Target, plasmid stabilization system protein ParE from Micrococcales: MTLRVGFHPDAVRELDDAIQWYDQGGQLRGARFRTDVNRVIDRLLEWPESAETIPDAPAGRVFRHAKVPHSHYRLVYYLTDEAVKIVAIAHERRMPLYWSGRD

Starting nanobody (VHH): QVQLQESGGGLVQAGGSLRLSCAASGSILLIYPMGWYRQAPGKQRELVAAITYSGRTNYANSVKGRFTISRDNAANTVYLQMNSLKPEDTAVYYCNVRAVTRRGGAGEYWGQGTQVTVSS

The site on ParE comprised a strand (Arg4 to Phe7), the loop before it, and helical residues from Val12 to Ile19 and from Arg34 to Glu46. Numbering ran sequentially along each chain, not by an antibody scheme. All structures and binding changes here came from a computer model's assessment of predicted interfaces, and none was measured.

Trial 1 made p.Thr101Met/p.Arg102Lys in CDR3, where Thr101 grazed target Val12 and Arg102 formed a salt bridge with target Asp16. The variant was expected to be a much weaker binder. It had no reliable pose, and since lysine kept the positive charge, the cause was unclear.

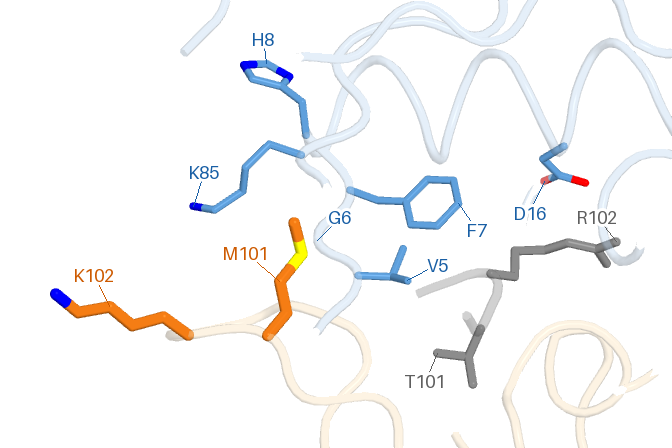
The p.Thr101Met/p.Arg102Lys variant overlaid on the earlier pose near target Phe7 and Asp16, with old side chains gray, new ones orange and target residues blue. Here and below, any dashes link polar atoms that lie close in one sampled model; a bond that most other predictions lack is treated as absent in the text.

Trial 2, p.Leu29Ser/p.Arg98Gly, replaced a CDR1 leucine lying against target Leu15, Asp16 and Ile19, and a CDR3 arginine resting on target Arg4. The pair was expected to hurt. The model could not place the variant with confidence, perhaps because both substitutions removed packing surface.

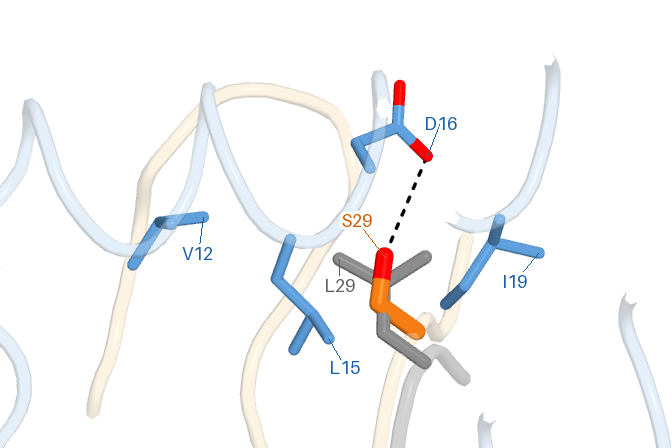
Binder p.Leu29Ser beside target Leu15, Asp16 and Ile19.

Trial 3 tested p.Tyr53Ser alone. This CDR2 tyrosine packed against target Thr35 and Asn38, hydrogen-bonded to Thr35 and made a backbone hydrogen bond to Asp42. A much weaker binder was expected. No dependable pose emerged, suggesting that a small hydroxyl side chain could not replace the ring's coverage of the helix.

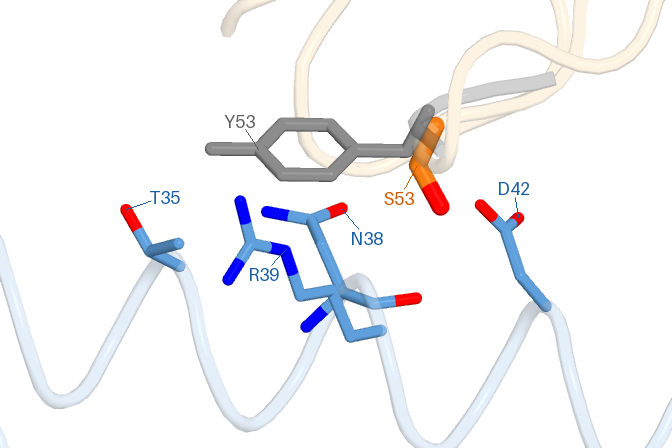
Binder p.Tyr53Ser overlaid on the earlier pose near target Thr35 and Asn38.

Trial 4 introduced p.Leu30Ile/p.Tyr32Phe in CDR1, where Leu30 touched target Phe7, Leu15 and Val37, and Tyr32 touched Val5. Expected binding was about unchanged, and the starting sequence remained the working design. Ile30 traded Phe7 for Arg34 and Asn38, while Phe32 added Ile41, so gains and losses may have cancelled.

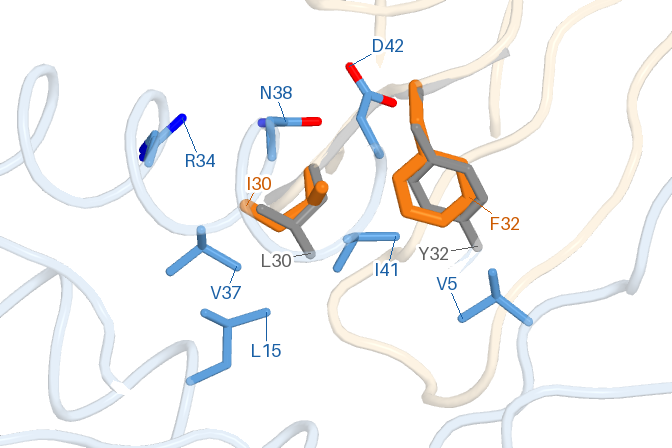
Binder p.Leu30Ile/p.Tyr32Phe among target Val5, Leu15, Val37 and Ile41.

Trial 5 combined p.Arg98Leu/p.Thr101Ala/p.Gly105Asn. Arg98 lay against target Arg4, and the other two only brushed Val12. Together they were expected to weaken binding. With the pose uncertain, no single substitution could be blamed.

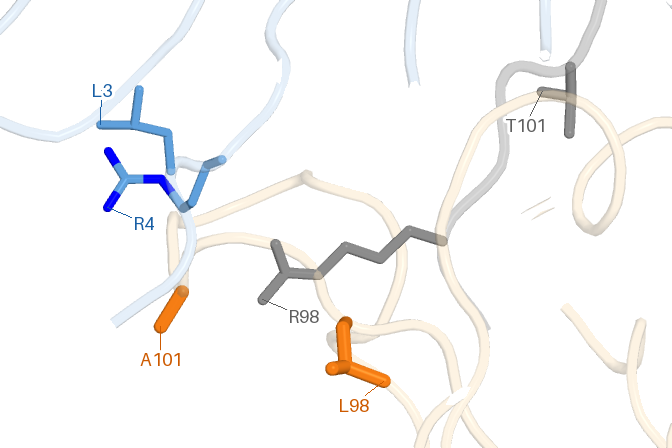
Binder p.Arg98Leu/p.Thr101Ala overlaid on the earlier pose near target Leu3 and Arg4.

Trial 6, p.Tyr53Gln/p.Ser54Lys/p.Arg98Asp, replaced the ring on target Thr35 and Asn38, a serine hydrogen-bonded to Asp42, and the arginine on Arg4. This was expected to hurt badly. The new charges complemented Asp42 and Arg4 on paper, yet no convincing pose formed, possibly because the ring and the serine's hydroxyl mattered more.

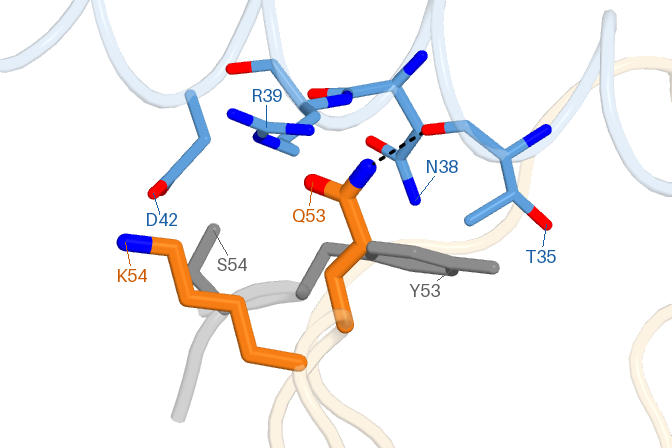
Binder p.Tyr53Gln/p.Ser54Lys beside target Thr35, Asn38 and Asp42.

Trial 7 made p.Leu30Ala/p.Tyr53Trp/p.Arg102Lys, at residues contacting the target's Phe7/Leu15/Val37 patch, Thr35/Asn38 and Asp16, respectively. The result was expected to be a weaker binder. Trp53 covered target Thr35, Asn38, Arg39 and Asp42, and Lys102 kept the salt bridge, but Ala30 merely skimmed Asn38 and Ile41. Lost hydrophobic packing at position 30 was the likeliest cost.

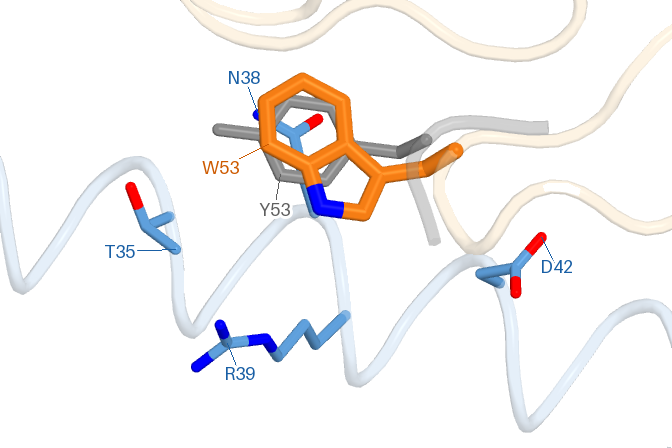
Binder p.Tyr53Trp against target Thr35, Asn38, Arg39 and Asp42.

Trial 8 applied p.Tyr32Phe by itself to the ring touching target Val5. It was expected to help and became the working design. Phe32 reached both Val5 and Ile41, nonpolar residues that plausibly suited a ring without a hydroxyl in this pose. By comparison, p.Leu30Ile had apparently offset that gain in trial 4.

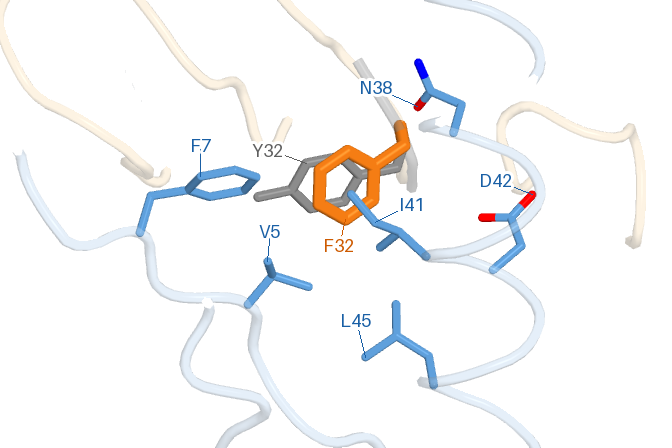
Binder p.Tyr32Phe beside target Val5 and Ile41.

Trial 9 brought p.Thr52Val/p.Tyr53Ser/p.Arg98Lys. Thr52 lightly touched target Asp42, Tyr53 sat on Thr35 and Asn38, and Arg98 lay near the similarly charged Arg4. The variant was expected to bind far more weakly than the working design. It lacked a trustworthy pose, as in trial 3, so Ser53 could have been enough to explain it.

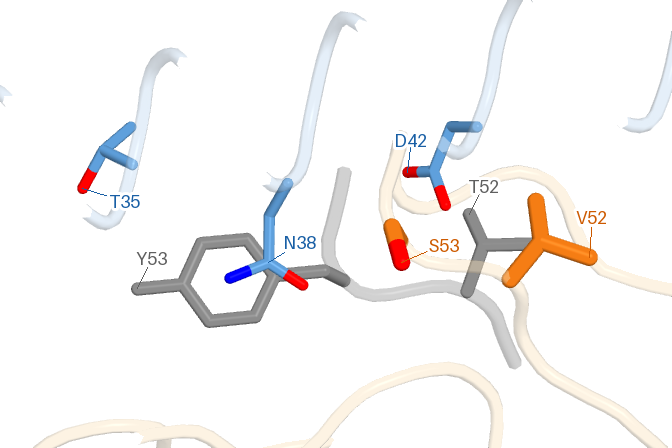
Binder p.Thr52Val/p.Tyr53Ser overlaid on the earlier pose near target Thr35, Asn38 and Asp42.

Trial 10, p.Tyr53Glu, put an acid in place of the ring on target Thr35 and Asn38. It was expected to hurt. Glu53 kept Asn38 but lost Thr35 and approached the negative Asp42, so reduced packing and repulsion probably both contributed.

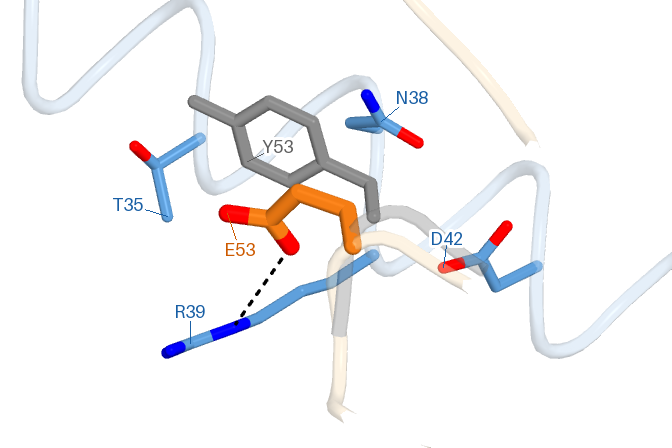
Binder p.Tyr53Glu near target Asn38 and Asp42.

Trial 11 made p.Gly105Ala at a CDR3 glycine in marginal contact with target Phe7 and Val12. The added methyl group was expected to hurt severely. No reliable pose remained; the loop may have needed glycine's backbone freedom, or had no room for a side chain.

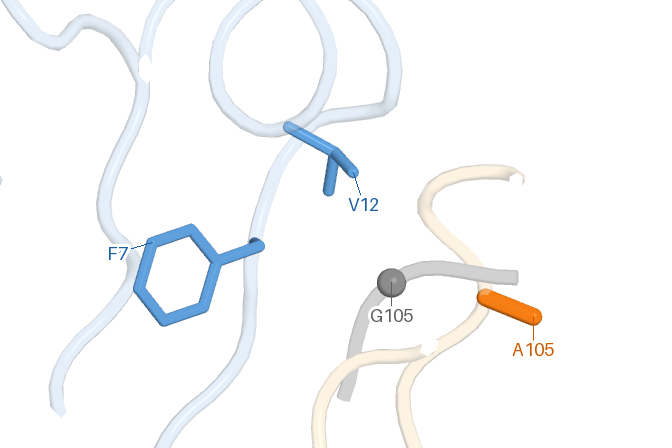
Binder p.Gly105Ala overlaid on the earlier pose near target Phe7 and Val12.

Trial 12 combined p.Leu30Ala/p.Ile31Pro/p.Ser54Gln. Leu30 lay on target Phe7, Leu15 and Val37, Ile31 grazed Asn38, and Ser54 hydrogen-bonded to Asp42. A far weaker binder was expected. The model found no firm placement, and lost packing, a proline-constrained backbone or disturbed hydrogen bonds could each have contributed.

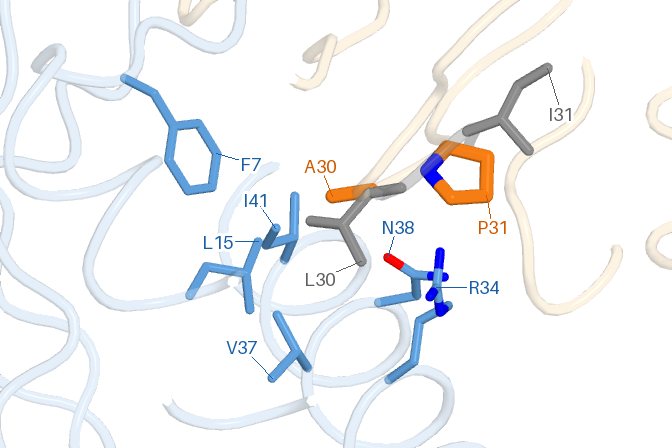
Binder p.Leu30Ala/p.Ile31Pro near target Phe7, Leu15, Val37 and Asn38.

In trial 13, p.Ile28Met/p.Leu29Ala changed a residue brushing target Arg34 and the leucine on Leu15, Asp16 and Ile19. The pair was expected to hurt greatly. Met28 made no lasting contact, and Ala29 only skimmed Leu15, Ile19 and Arg34. As in trial 2, a short side chain at position 29 seemed unable to cover this helix.

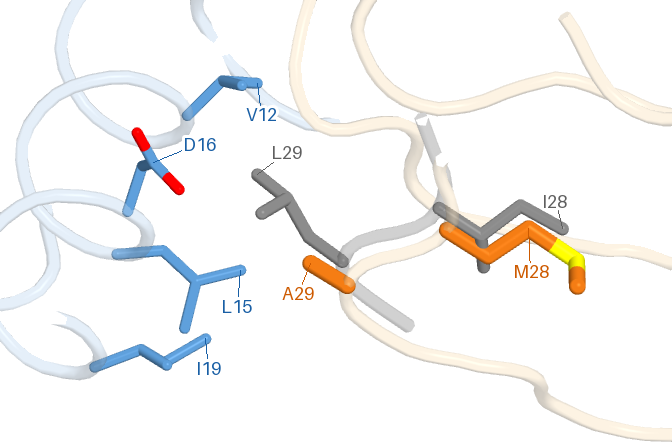
Binder p.Ile28Met/p.Leu29Ala near target Leu15, Asp16 and Ile19.

Trial 14, p.Phe32Leu/p.Glu108Asp, altered the ring on target Val5 and Ile41 and a CDR3 glutamate with no persistent contact. Despite the similar chemistry, the variant was expected to be a much weaker binder. Its pose was uncertain, leaving the cause open.

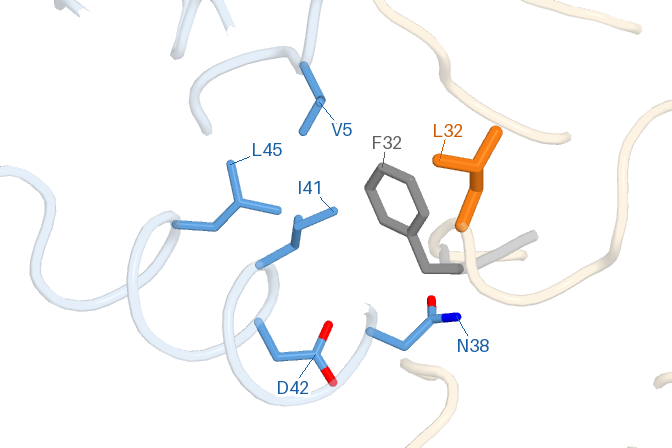
Binder p.Phe32Leu overlaid on the earlier pose near target Val5 and Ile41.

Trial 15 made p.Arg56Asp/p.Ala106Tyr. Arg56 in CDR2 formed a salt bridge with target Glu46, and Ala106 in CDR3 lightly touched Val5 to Phe7. These substitutions were expected to hurt heavily. The pose shifted, with Asp56 pairing with target Arg39 and Tyr106 packing on Val5, Phe7 and Ile41. The binder lost its Leu30–Leu15, Phe32–Val5 and Tyr53–Thr35 contacts (binder residue first), so the charge reversal, the added bulk or both probably displaced it.

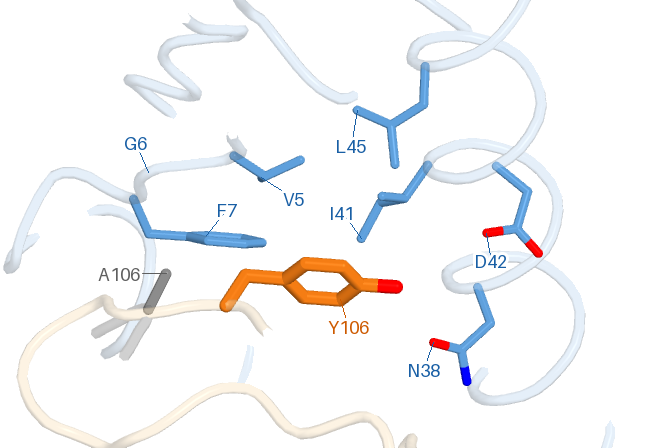
Binder p.Ala106Tyr against target Val5, Phe7 and Ile41.

Trial 16, p.Phe32Asn/p.Pro33Leu, replaced the ring on target Val5 and Ile41 and a neighboring proline that made no consistent contact. The variant was expected to be a much stronger binder and became the working design. Asn32 touched the target only lightly, and Leu33 had no stable contact. However, the backbones of binder Ile28 and Leu29 now hydrogen-bonded to target Arg34, and Leu30 packed on Asn38. Removing proline may have let CDR1 settle differently, although neither substitution was tested alone.

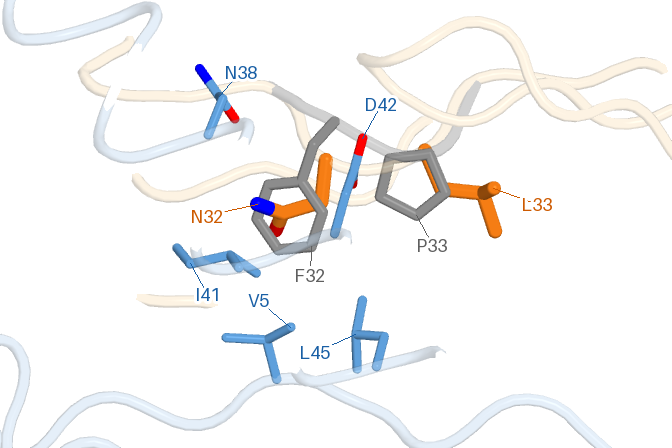
Binder p.Phe32Asn/p.Pro33Leu near target Val5, Asn38 and Ile41.

Trial 17 introduced p.Val100Met/p.Ala106Met, at CDR3 residues resting on target Phe7 and Gly6, respectively. Weaker binding was expected. Met100 reached Phe7, Val12 and Leu15, and Met106 reached Val5 and Phe7, but binder Leu29 left Leu15 and Glu108 lost a salt bridge with target Arg4. The longer side chains seemed to gain contacts at the expense of others.

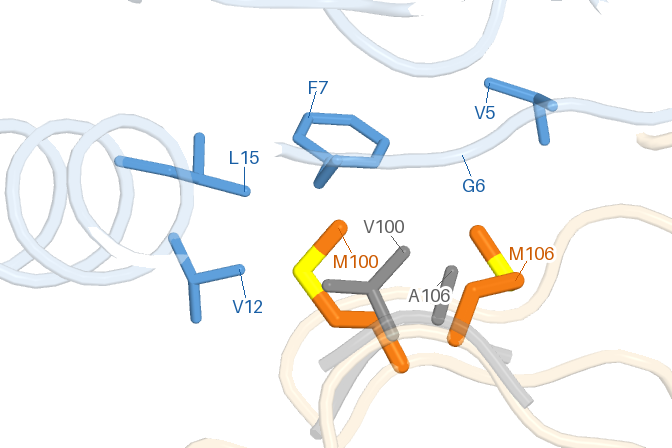
Binder p.Val100Met/p.Ala106Met among target Val5, Phe7, Val12 and Leu15.

Trial 18 made p.Asn32Tyr/p.Tyr53Phe/p.Arg56Lys. Asn32 grazed target Val5, Asn38, Ile41 and Asp42; Tyr53 covered Thr35, Asn38 and Arg39, with hydrogen bonds to Thr35 and Asp42; and Arg56 only brushed Glu46. The set was expected to help and was carried forward as the working design. Tyr32 packed on Val5, Ile41 and Leu45 and hydrogen-bonded to the Val5 backbone, while Lys56 formed a salt bridge with Glu46. Phe53 kept its packing without the hydrogen bonds, and binder Leu30 traded Leu15 for Ile41. Credit could not be divided, but the restored tyrosine appeared to fit more fully in the altered loop.

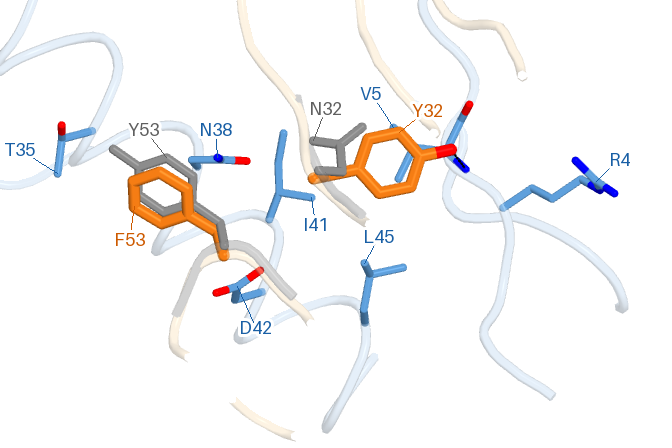
Binder p.Asn32Tyr/p.Tyr53Phe beside target Val5, Thr35, Asn38 and Ile41.

Trial 19 tested p.Leu29Ile/p.Phe53Glu. Leu29 packed on target Leu15 and Asp16 with its backbone bonded to Arg34, and Phe53 covered Thr35, Asn38 and Arg39. The variant was expected to be a far weaker binder. Ile29 kept the same contacts, whereas Glu53 hydrogen-bonded to Thr35 but packed only on Asn38, and binder Tyr32 lost its bond to Val5. Given trial 10, replacing the ring with an acid was the likelier cause.

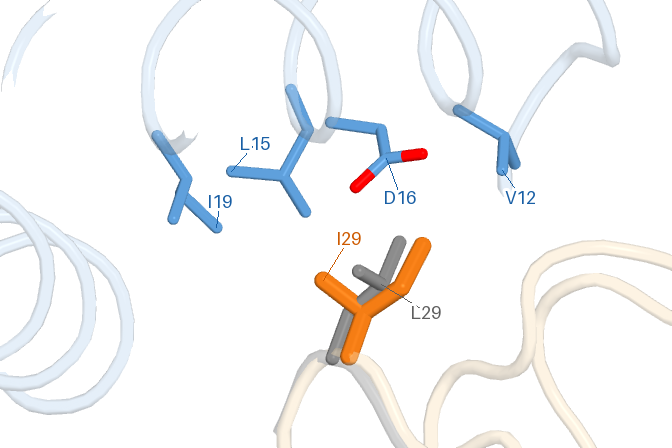
Binder p.Leu29Ile beside target Leu15 and Asp16.

The best design overall came from trial 18. It carried p.Pro33Leu/p.Tyr53Phe/p.Arg56Lys relative to the start, with position 32 back at tyrosine. It had a confidently modelled interface and was expected to be a much stronger binder than the starting nanobody.

Final sequence: QVQLQESGGGLVQAGGSLRLSCAASGSILLIYLMGWYRQAPGKQRELVAAITFSGKTNYANSVKGRFTISRDNAANTVYLQMNSLKPEDTAVYYCNVRAVTRRGGAGEYWGQGTQVTVSS

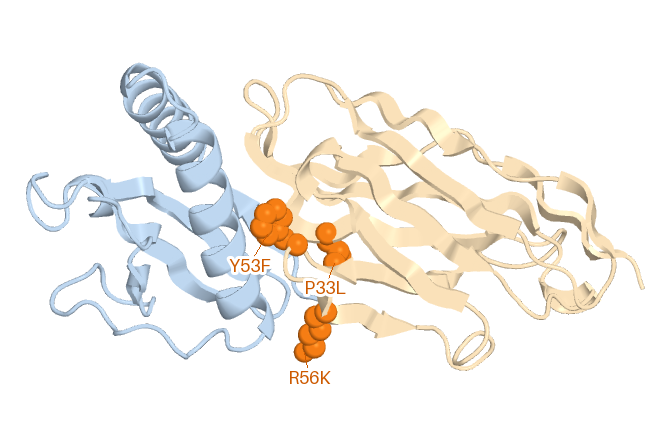
The final complex, with the target pale blue, the binder pale orange and side chains that differ from the start as orange spheres.

Against ParE, the predictions favored full-sized hydrophobic side chains at binder positions 29 and 30, on target Leu15 and Asn38/Ile41, with the CDR1 backbone bonded to Arg34 and Asn38. Leu33 in place of proline accompanied the largest predicted gain, and in that loop Tyr32 suited target Val5, Ile41 and Leu45. Position 53 called for an aromatic ring over Thr35, Asn38 and Arg39, its hydroxyl apparently dispensable. Around this core, the favored design kept Ser54 bonded to target Asp42, positive residues at 56 and 102 facing Glu46 and Asp16, and Arg98 and Glu108 beside Arg4. The predictions argued against a small or acidic residue at 53 and against replacing Gly105. Less directly, since these changes came in combinations, they also disfavored shortening Leu29 or Leu30 and adding bulk at 100 and 106 near target Phe7.